# A nanobody against a DUF6924 protein from Kitasatospora

A proline flanked by valines marks this site on a DUF6924 domain-containing protein from Kitasatospora. It lies in a largely hydrophobic loop, beside a helix. No experimental measurements enter this account: structures and binding effects alike are computational predictions.

Target: MVRADFADPAAWRRLCEVMATPTGEGFLPVVVPVDDPAFDGLTVTDLTPRLPPHYSHPLLVVADRSTLADPELPLLAAYLRDPATPTVRVAAAALWSIENNLSIANLDFVDFVRSAGPDGVFRGF

Starting nanobody: QVQLQESGGGSVQAGGSLKLSCAASGRTIVILVFGWFRQAPGQDREFVATITFGGTAYYADSVKGRFTISRDNAKNTGYLQMNSLKPEDTAVYYCAAAWGGRPRLEESYAYWGQGTQVTVSS

Backbone model:
Amino acid sequence: MVRADFADPAAWRRLCEVMATPTGEGFLPVVVPVDDPAFDGLTVTDLTPRLPPHYSHPLLVVADRSTLADPELPLLAAYLRDPATPTVRVAAAALWSIENNLSIANLDFVDFVRSAGPDGVFRGF
Amino acid sequence: QVQLQESGGGSVQAGGSLKLSCAASGRTIVILVFGWFRQAPGQDREFVATITFGGTAYYADSVKGRFTISRDNAKNTGYLQMNSLKPEDTAVYYCAAAWGGRPRLEESYAYWGQGTQVTVSS
Repeated sequence: MVRADFADPAAWRRLCEVMATPTGEGFLPVVVPVDDPAFDGLTVTDLTPRLPPHYSHPLLVVADRSTLADPELPLLAAYLRDPATPTVRVAAAALWSIENNLSIANLDFVDFVRSAGPDGVFRGF
Repeated sequence: QVQLQESGGGSVQAGGSLKLSCAASGRTIVILVFGWFRQAPGQDREFVATITFGGTAYYADSVKGRFTISRDNAKNTGYLQMNSLKPEDTAVYYCAAAWGGRPRLEESYAYWGQGTQVTVSS
């Protein structure tokens, strides 16, 4: 999970708190927050070449201005295994659902895109 | 990559206090969960305490009320304040970091320190 907006440190802290809060089922999503000021204002396209060598996770998750300005913290999720697949906004509390369903091959990434609300944000099924 | 370094271990008499520190290398990788585990000679490693980024803490029953886990998010550092120490608290204490799973379970922790010895004499 890459921090791409540095205007609101309190919003970033709250996002990290949400990521460290177990679900009602006692499960934490596997997400590593990266807090590097060099990534300020960078897009998915800018960040993709900067991924570590041998980065194998199917998702790039970005906390941008739109993420940190909204109480639901809608993260930008990009599917790296098929760049033609649309990105989707994911409420921070719902990120565990995407990570869990992809890790067990239960759903395709497009299923989350299709399940987004009228505002384009996935909040769960 | 994250490296964890424990400090603050040593010898103390029963009823004494020690404060352990766990410093994570660098500041670009945010530690979401710090954990403390301990291993006495000839025993399995056991859970001691865990703290989330938001400050929610969980303790093993054997240390509850005597130990306090804390963290400084600005320093990416975890702490374990150990009060009213007993000889049975003698162990190597390990700091660990996690980003997922169940914080009380050893298998949820991806990175581990090398450990620091705590010795409590009667």

Numbering is sequential along each chain, rather than following an antibody scheme. The nanobody's Thr28 and Val30, in CDR1, form backbone hydrogen bonds with target Asp35 and that proline, Pro33. In CDR3, Trp99 and Gly101 do likewise with target Val31 and Leu28. Nanobody Leu32 and Phe53 rest against the helix.

Every mutation is in the nanobody, and each mutant is compared with its parent, the best design so far.

## 1. L32I and W99R

With L32I and W99R, computed binding goes down sharply. In the parent, Leu32 nestles among target Cys16, Met19, Ala20 and Pro33, while Trp99 covers target Val31 and Val32. The mutant has no reliable pose, but earlier branching at 32 and a charge at 99 could each disturb these nonpolar contacts.

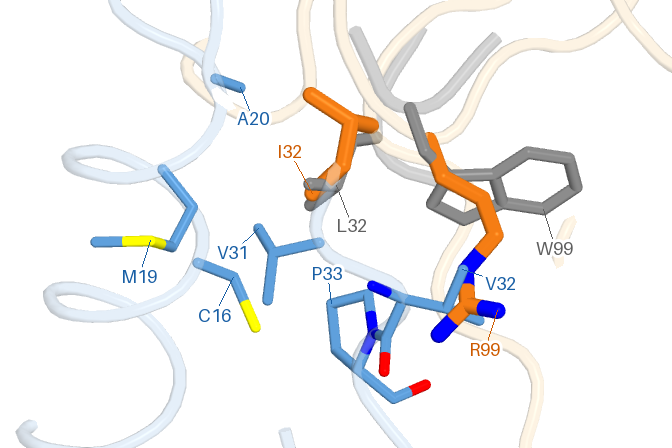
L32I and W99R overlaid on the parent's pose near target Cys16, Met19 and Val31 to Pro33, with old side chains gray, new ones orange and target residues blue. These views use one predicted model apiece and draw its polar contacts as dashes; the text follows the consensus of the predictions, so the two can differ.

## 2. F53D and R102T

The pair F53D and R102T is predicted to bind far worse, with no dependable placement. Phe53, in CDR2, lies across target Arg13, Cys16 and Glu17, whereas Arg102 only grazes target Gly26. Aspartate would give up the ring's broad surface and might be repelled by Glu17.

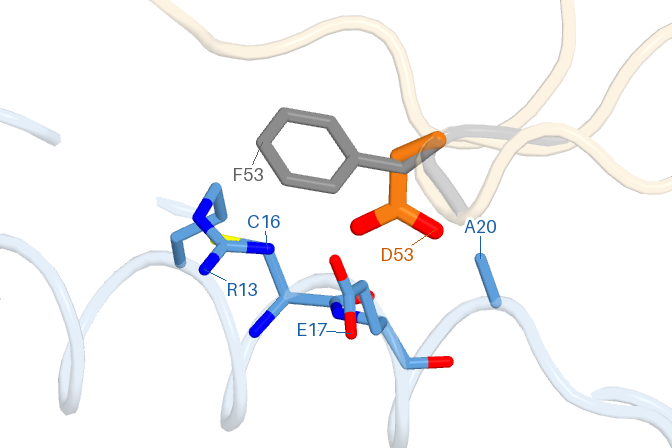
F53D superimposed on the parent's pose, beside target Arg13, Cys16 and Glu17.

## 3. T28A and G100K

For T28A with G100K, the predicted effect is strongly negative, and the pose becomes uncertain. Alanine offers less than Thr28 to pack against target Asp35 and Asp36. Gly100 skims target Leu28 to Val30, where lysine may lack room.

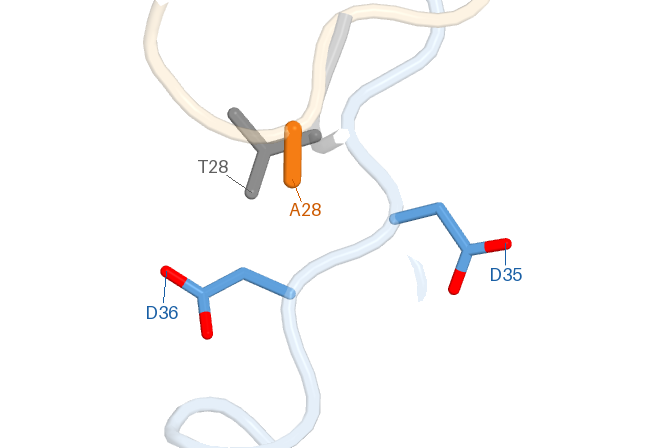
T28A beside target Asp35 and Asp36.

## 4. W99I and G101M

Combining W99I and G101M is predicted to be highly deleterious. Both parent residues hydrogen-bond to the target's backbone, at Val31 and Leu28. No trustworthy pose emerges; methionine may restrict a backbone shape that glycine allows, and isoleucine offers less surface than tryptophan.

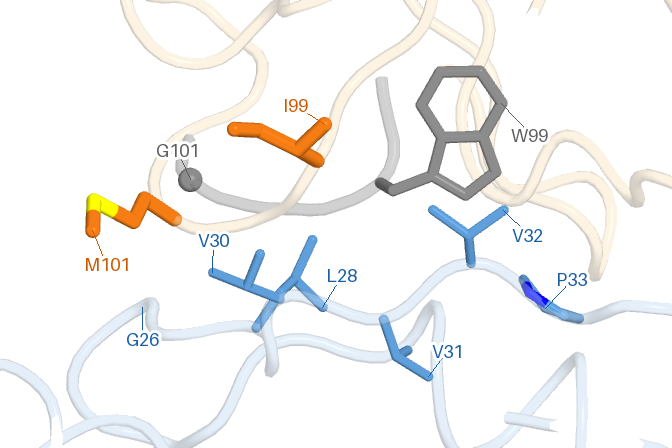
W99I and G101M along target Leu28 and Val30 to Pro33.

## 5. T28Y and F53M

Computed binding goes down steeply with T28Y and F53M, leaving the complex ill defined. Tyrosine puts a bulky ring where threonine meets target Asp35 and Asp36, while methionine replaces the flat ring on the target helix with a flexible chain. Either could be responsible.

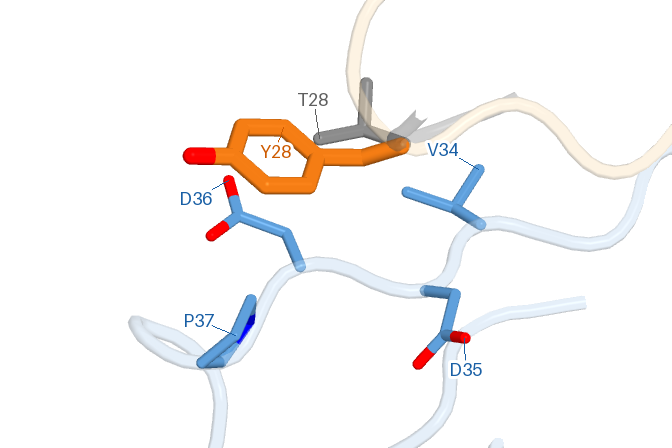
T28Y near target Val34 to Pro37.

## 6. W99L and G100P

The mutant carrying W99L and G100P is predicted to bind much worse and cannot be placed reliably. Leucine has less surface for target Val31 and Val32. Proline constrains the backbone between two hydrogen-bonding residues, plausibly misaligning both.

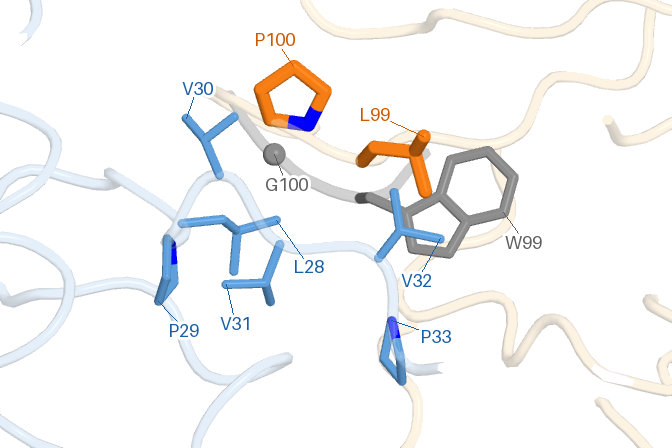
W99L and G100P against target Leu28 to Pro33.

## 7. V30W and G101F

V30W with G101F has a large negative predicted effect. Nanobody Val30 and Gly101 sit backbone to backbone with target Pro33 and Leu28, respectively. Large rings may prevent so close an approach, although no firm pose is available to show a clash.

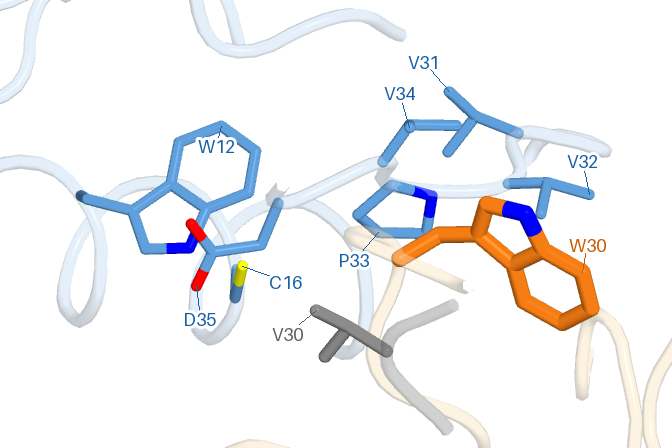
V30W laid onto the parent's pose, near target Trp12, Cys16 and Pro33.

## 8. V30F and W99T

Together, V30F and W99T are predicted to be severely deleterious, and the binding mode is unresolved. Phenylalanine may crowd target Pro33, against which valine fits, while small, polar threonine would cover less of target Val31 and Val32.

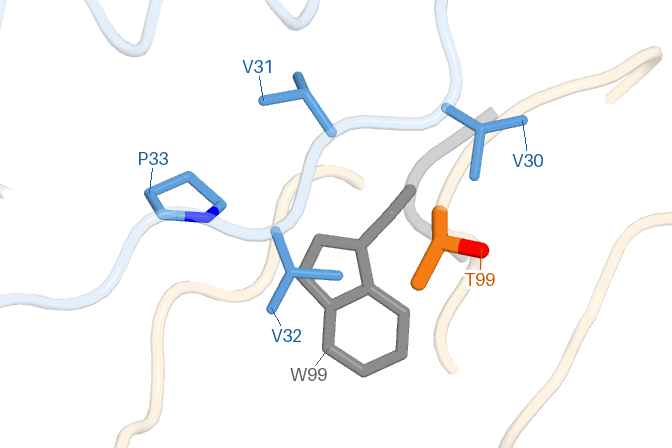
W99T overlaid on the parent's pose, beside target Val30 to Pro33.

## 9. T28I and W99F

With T28I and W99F, computed binding goes up. Both backbone hydrogen bonds persist. Ile28, branched like threonine, still packs against target Asp36, though no longer against Asp35. Phe99 shifts the packing from target Val31 and Val32 to Val32 and Pro33.

An aromatic ring is a natural partner for valine and proline, and the smaller one may fit more closely, but neither mutation is tested alone. Both are carried into the new parent.

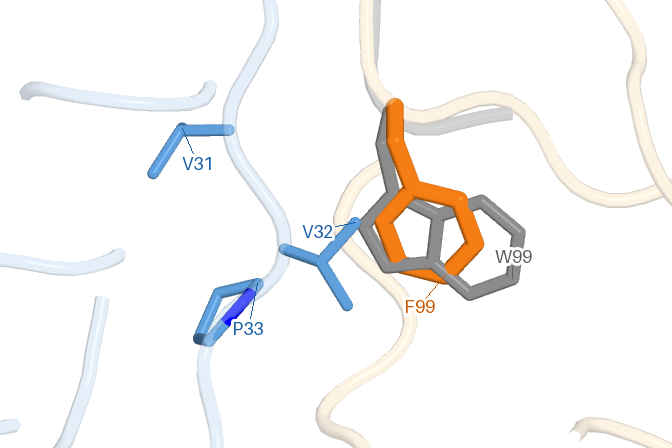
W99F beside target Val31, Val32 and Pro33.

## 10. F53L and F99L

The double mutant F53L and F99L is predicted to bind far worse, without a credible pose. The parent's rings lie on the target helix and on target Val32 and Pro33. Leucine is also hydrophobic, so size or flatness probably matters in at least one place.

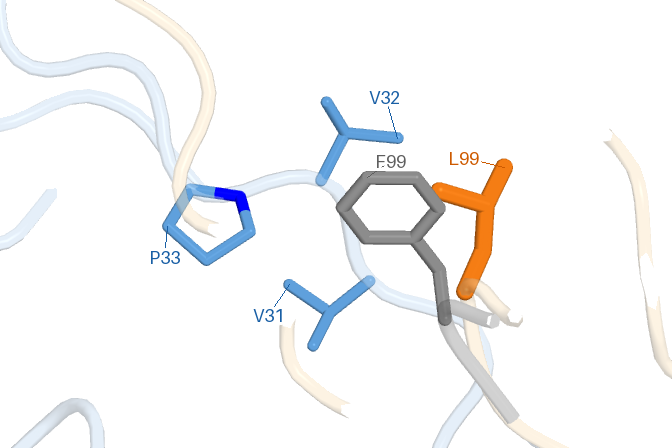
F99L near target Val31 to Pro33.

## 11. V30K and F53I

V30K and F53I send computed binding down heavily, and placement is unreliable. Lysine brings length and charge to valine's nonpolar contact with target Pro33. Isoleucine may be too compact to span target Arg13, Cys16 and Glu17 as phenylalanine does.

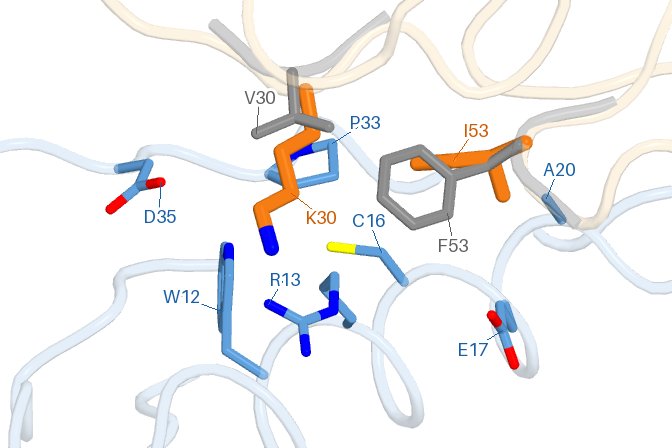
V30K and F53I superimposed on the parent's pose, near target Arg13, Cys16, Glu17 and Pro33.

## 12. I29T and F99L

The predicted effect of I29T with F99L is markedly negative, with no settled pose. Ile29, in CDR1, and Phe99 both press on target Val32. Shrinking both, and making one polar, may leave that valine poorly covered.

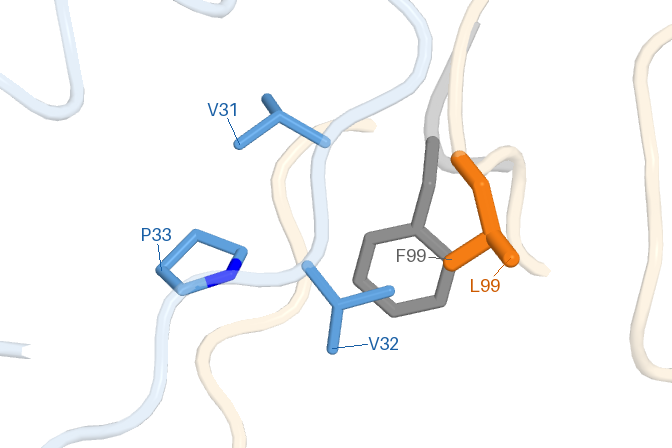
F99L beside target Val32 and its neighbours Val31 and Pro33.

## 13. F53L and G100R

Pairing F53L with G100R is predicted to be very deleterious. The helix loses its aromatic partner, and a long, charged side chain replaces the glycine beside target Leu28 to Val30. The pose is too uncertain to apportion the loss.

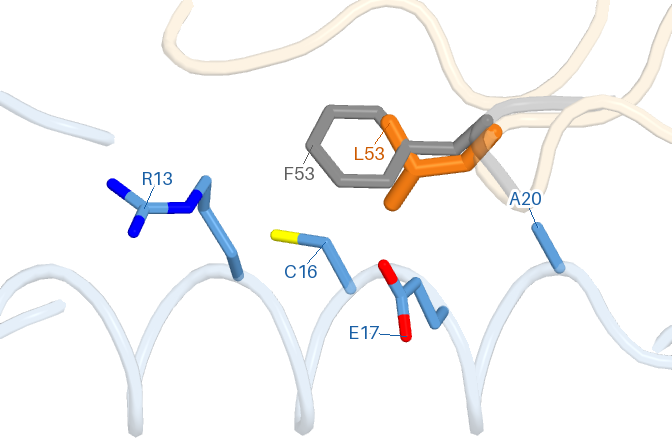
F53L laid onto the parent's pose, against target Arg13, Cys16 and Glu17.

## 14. G54H and G100K

A mutant with G54H and G100K is predicted to bind much worse and lacks a well-defined pose. Gly54, in CDR2, only brushes target Glu17, and Gly100 makes similarly light contact with the target loop. Light contact need not mean room for a large side chain.

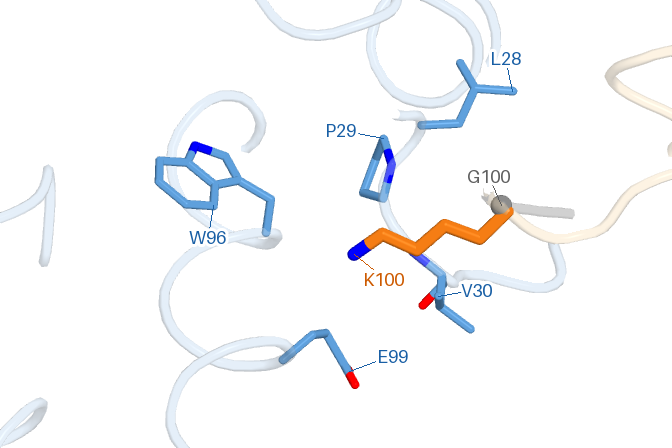
G100K overlaid on the parent's pose, near target Leu28, Pro29 and Val30.

## 15. V30H and G101L

Under V30H and G101L, computed binding goes down a long way, and no convincing pose remains. The backbone pairings with target Pro33 and Leu28 again receive larger side chains. Crowding would fit every substitution tried at these positions, though none is isolated.

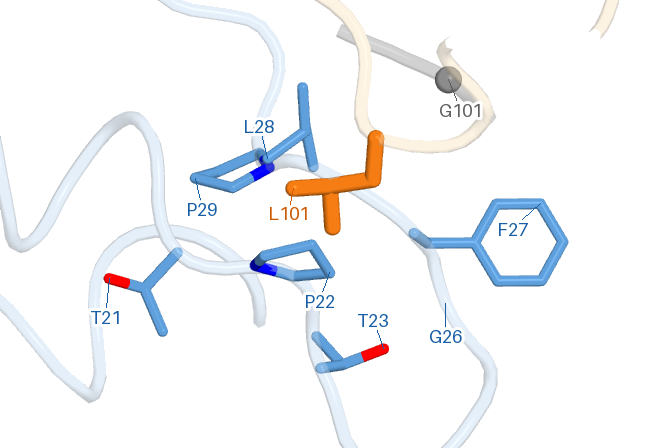
G101L superimposed on the parent's pose, near target Gly26 to Pro29.

## 16. G54A and T56I

G54A with T56I is predicted to be beneficial. Where glycine just brushed target Glu17, Ala54 packs against Glu17 and Ala20. Thr56 had no stable contact, but Ile56 reaches target Thr21. The unchanged nanobody Thr52 now also touches Ala20 and hydrogen-bonds to its backbone.

The added nonpolar surface appears to settle CDR2 against the end of the helix, though the credit cannot be divided. Both mutations join the parent.

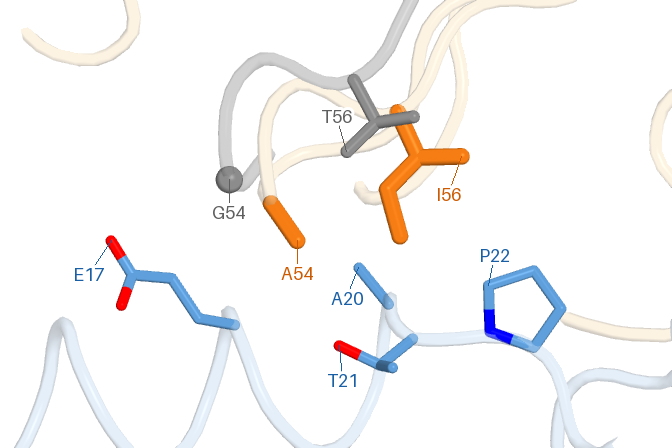
G54A and T56I beside target Glu17, Ala20 and Thr21.

## 17. I28V and F53G

For I28V and F53G, the predicted effect is strongly negative, and the pose is in doubt. Valine trims just one carbon from the contact with target Asp36. Glycine removes the entire ring from the helix, the likelier cause.

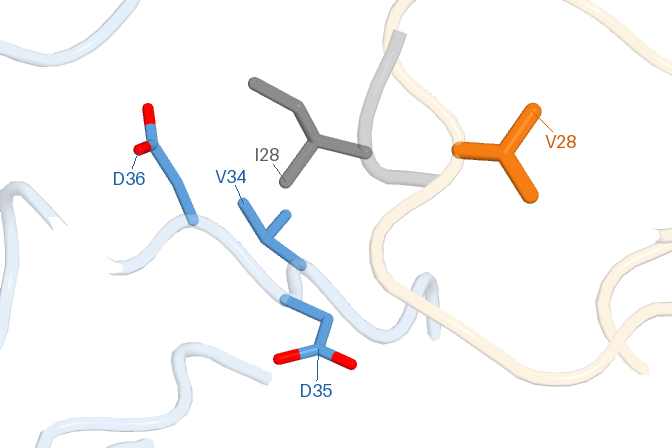
I28V laid onto the parent's pose, near target Val34 to Asp36.

## 18. I29V and F99R

With I29V and F99R, the nanobody is predicted to bind worse. Val29 only grazes target Val32 and Pro33, whereas isoleucine packed against Val32. Arg99 keeps the backbone hydrogen bond to target Val31 but loses the ring's packing on Val32 and Pro33. Backbone pairing apparently cannot make up for lost hydrophobic contact, and the parent is retained.

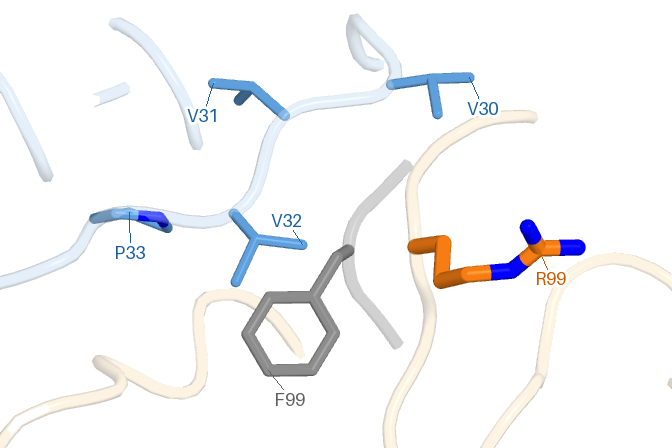
F99R beside target Val30 to Pro33.

## The resulting nanobody

Mutant 16 is the best overall, carrying T28I, G54A, T56I and W99F. It is predicted to bind far better than the starting nanobody, with moderate confidence in the modelled interface.

Final sequence: QVQLQESGGGSVQAGGSLKLSCAASGRIIVILVFGWFRQAPGQDREFVATITFAGIAYYADSVKGRFTISRDNAKNTGYLQMNSLKPEDTAVYYCAAAFGGRPRLEESYAYWGQGTQVTVSS

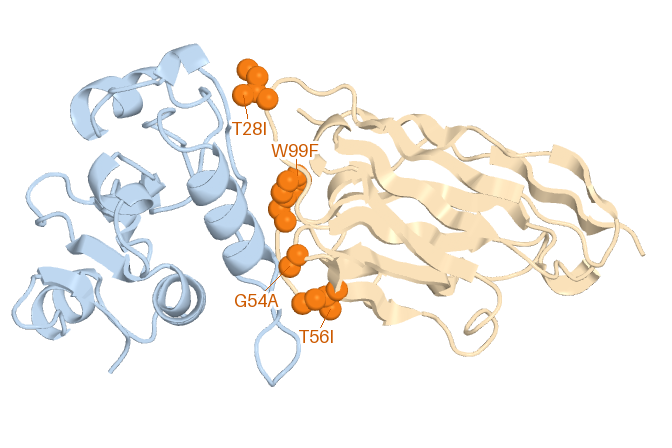
The final complex, with the target pale blue, the nanobody pale orange and side chains that differ from the start as orange spheres.

## What the target asks of a binder

The predictions favor backbone pairing along the target's loop, from nanobody positions 28, 30, 99 and 101, supported by close hydrophobic packing. Isoleucine suits 28 and 29, compact valine suits 30, and phenylalanine at 99 covers target Val32 and Pro33. Glycines remain at 100 and 101, while nanobody Arg102 and Pro103 rest on target Phe27 and Leu28.

Along the helix, the favored arrangement keeps Leu32 and the ring of Phe53, with Thr52 hydrogen-bonding, Ala54 supplying a small methyl group and Ile56 reaching target Thr21.

The predictions argue against bulk at nanobody positions 30, 100 and 101, shorter side chains at 29, and loss of the aromatic ring at 53 or 99. Because all mutations come in pairs, these single-position preferences remain inferences.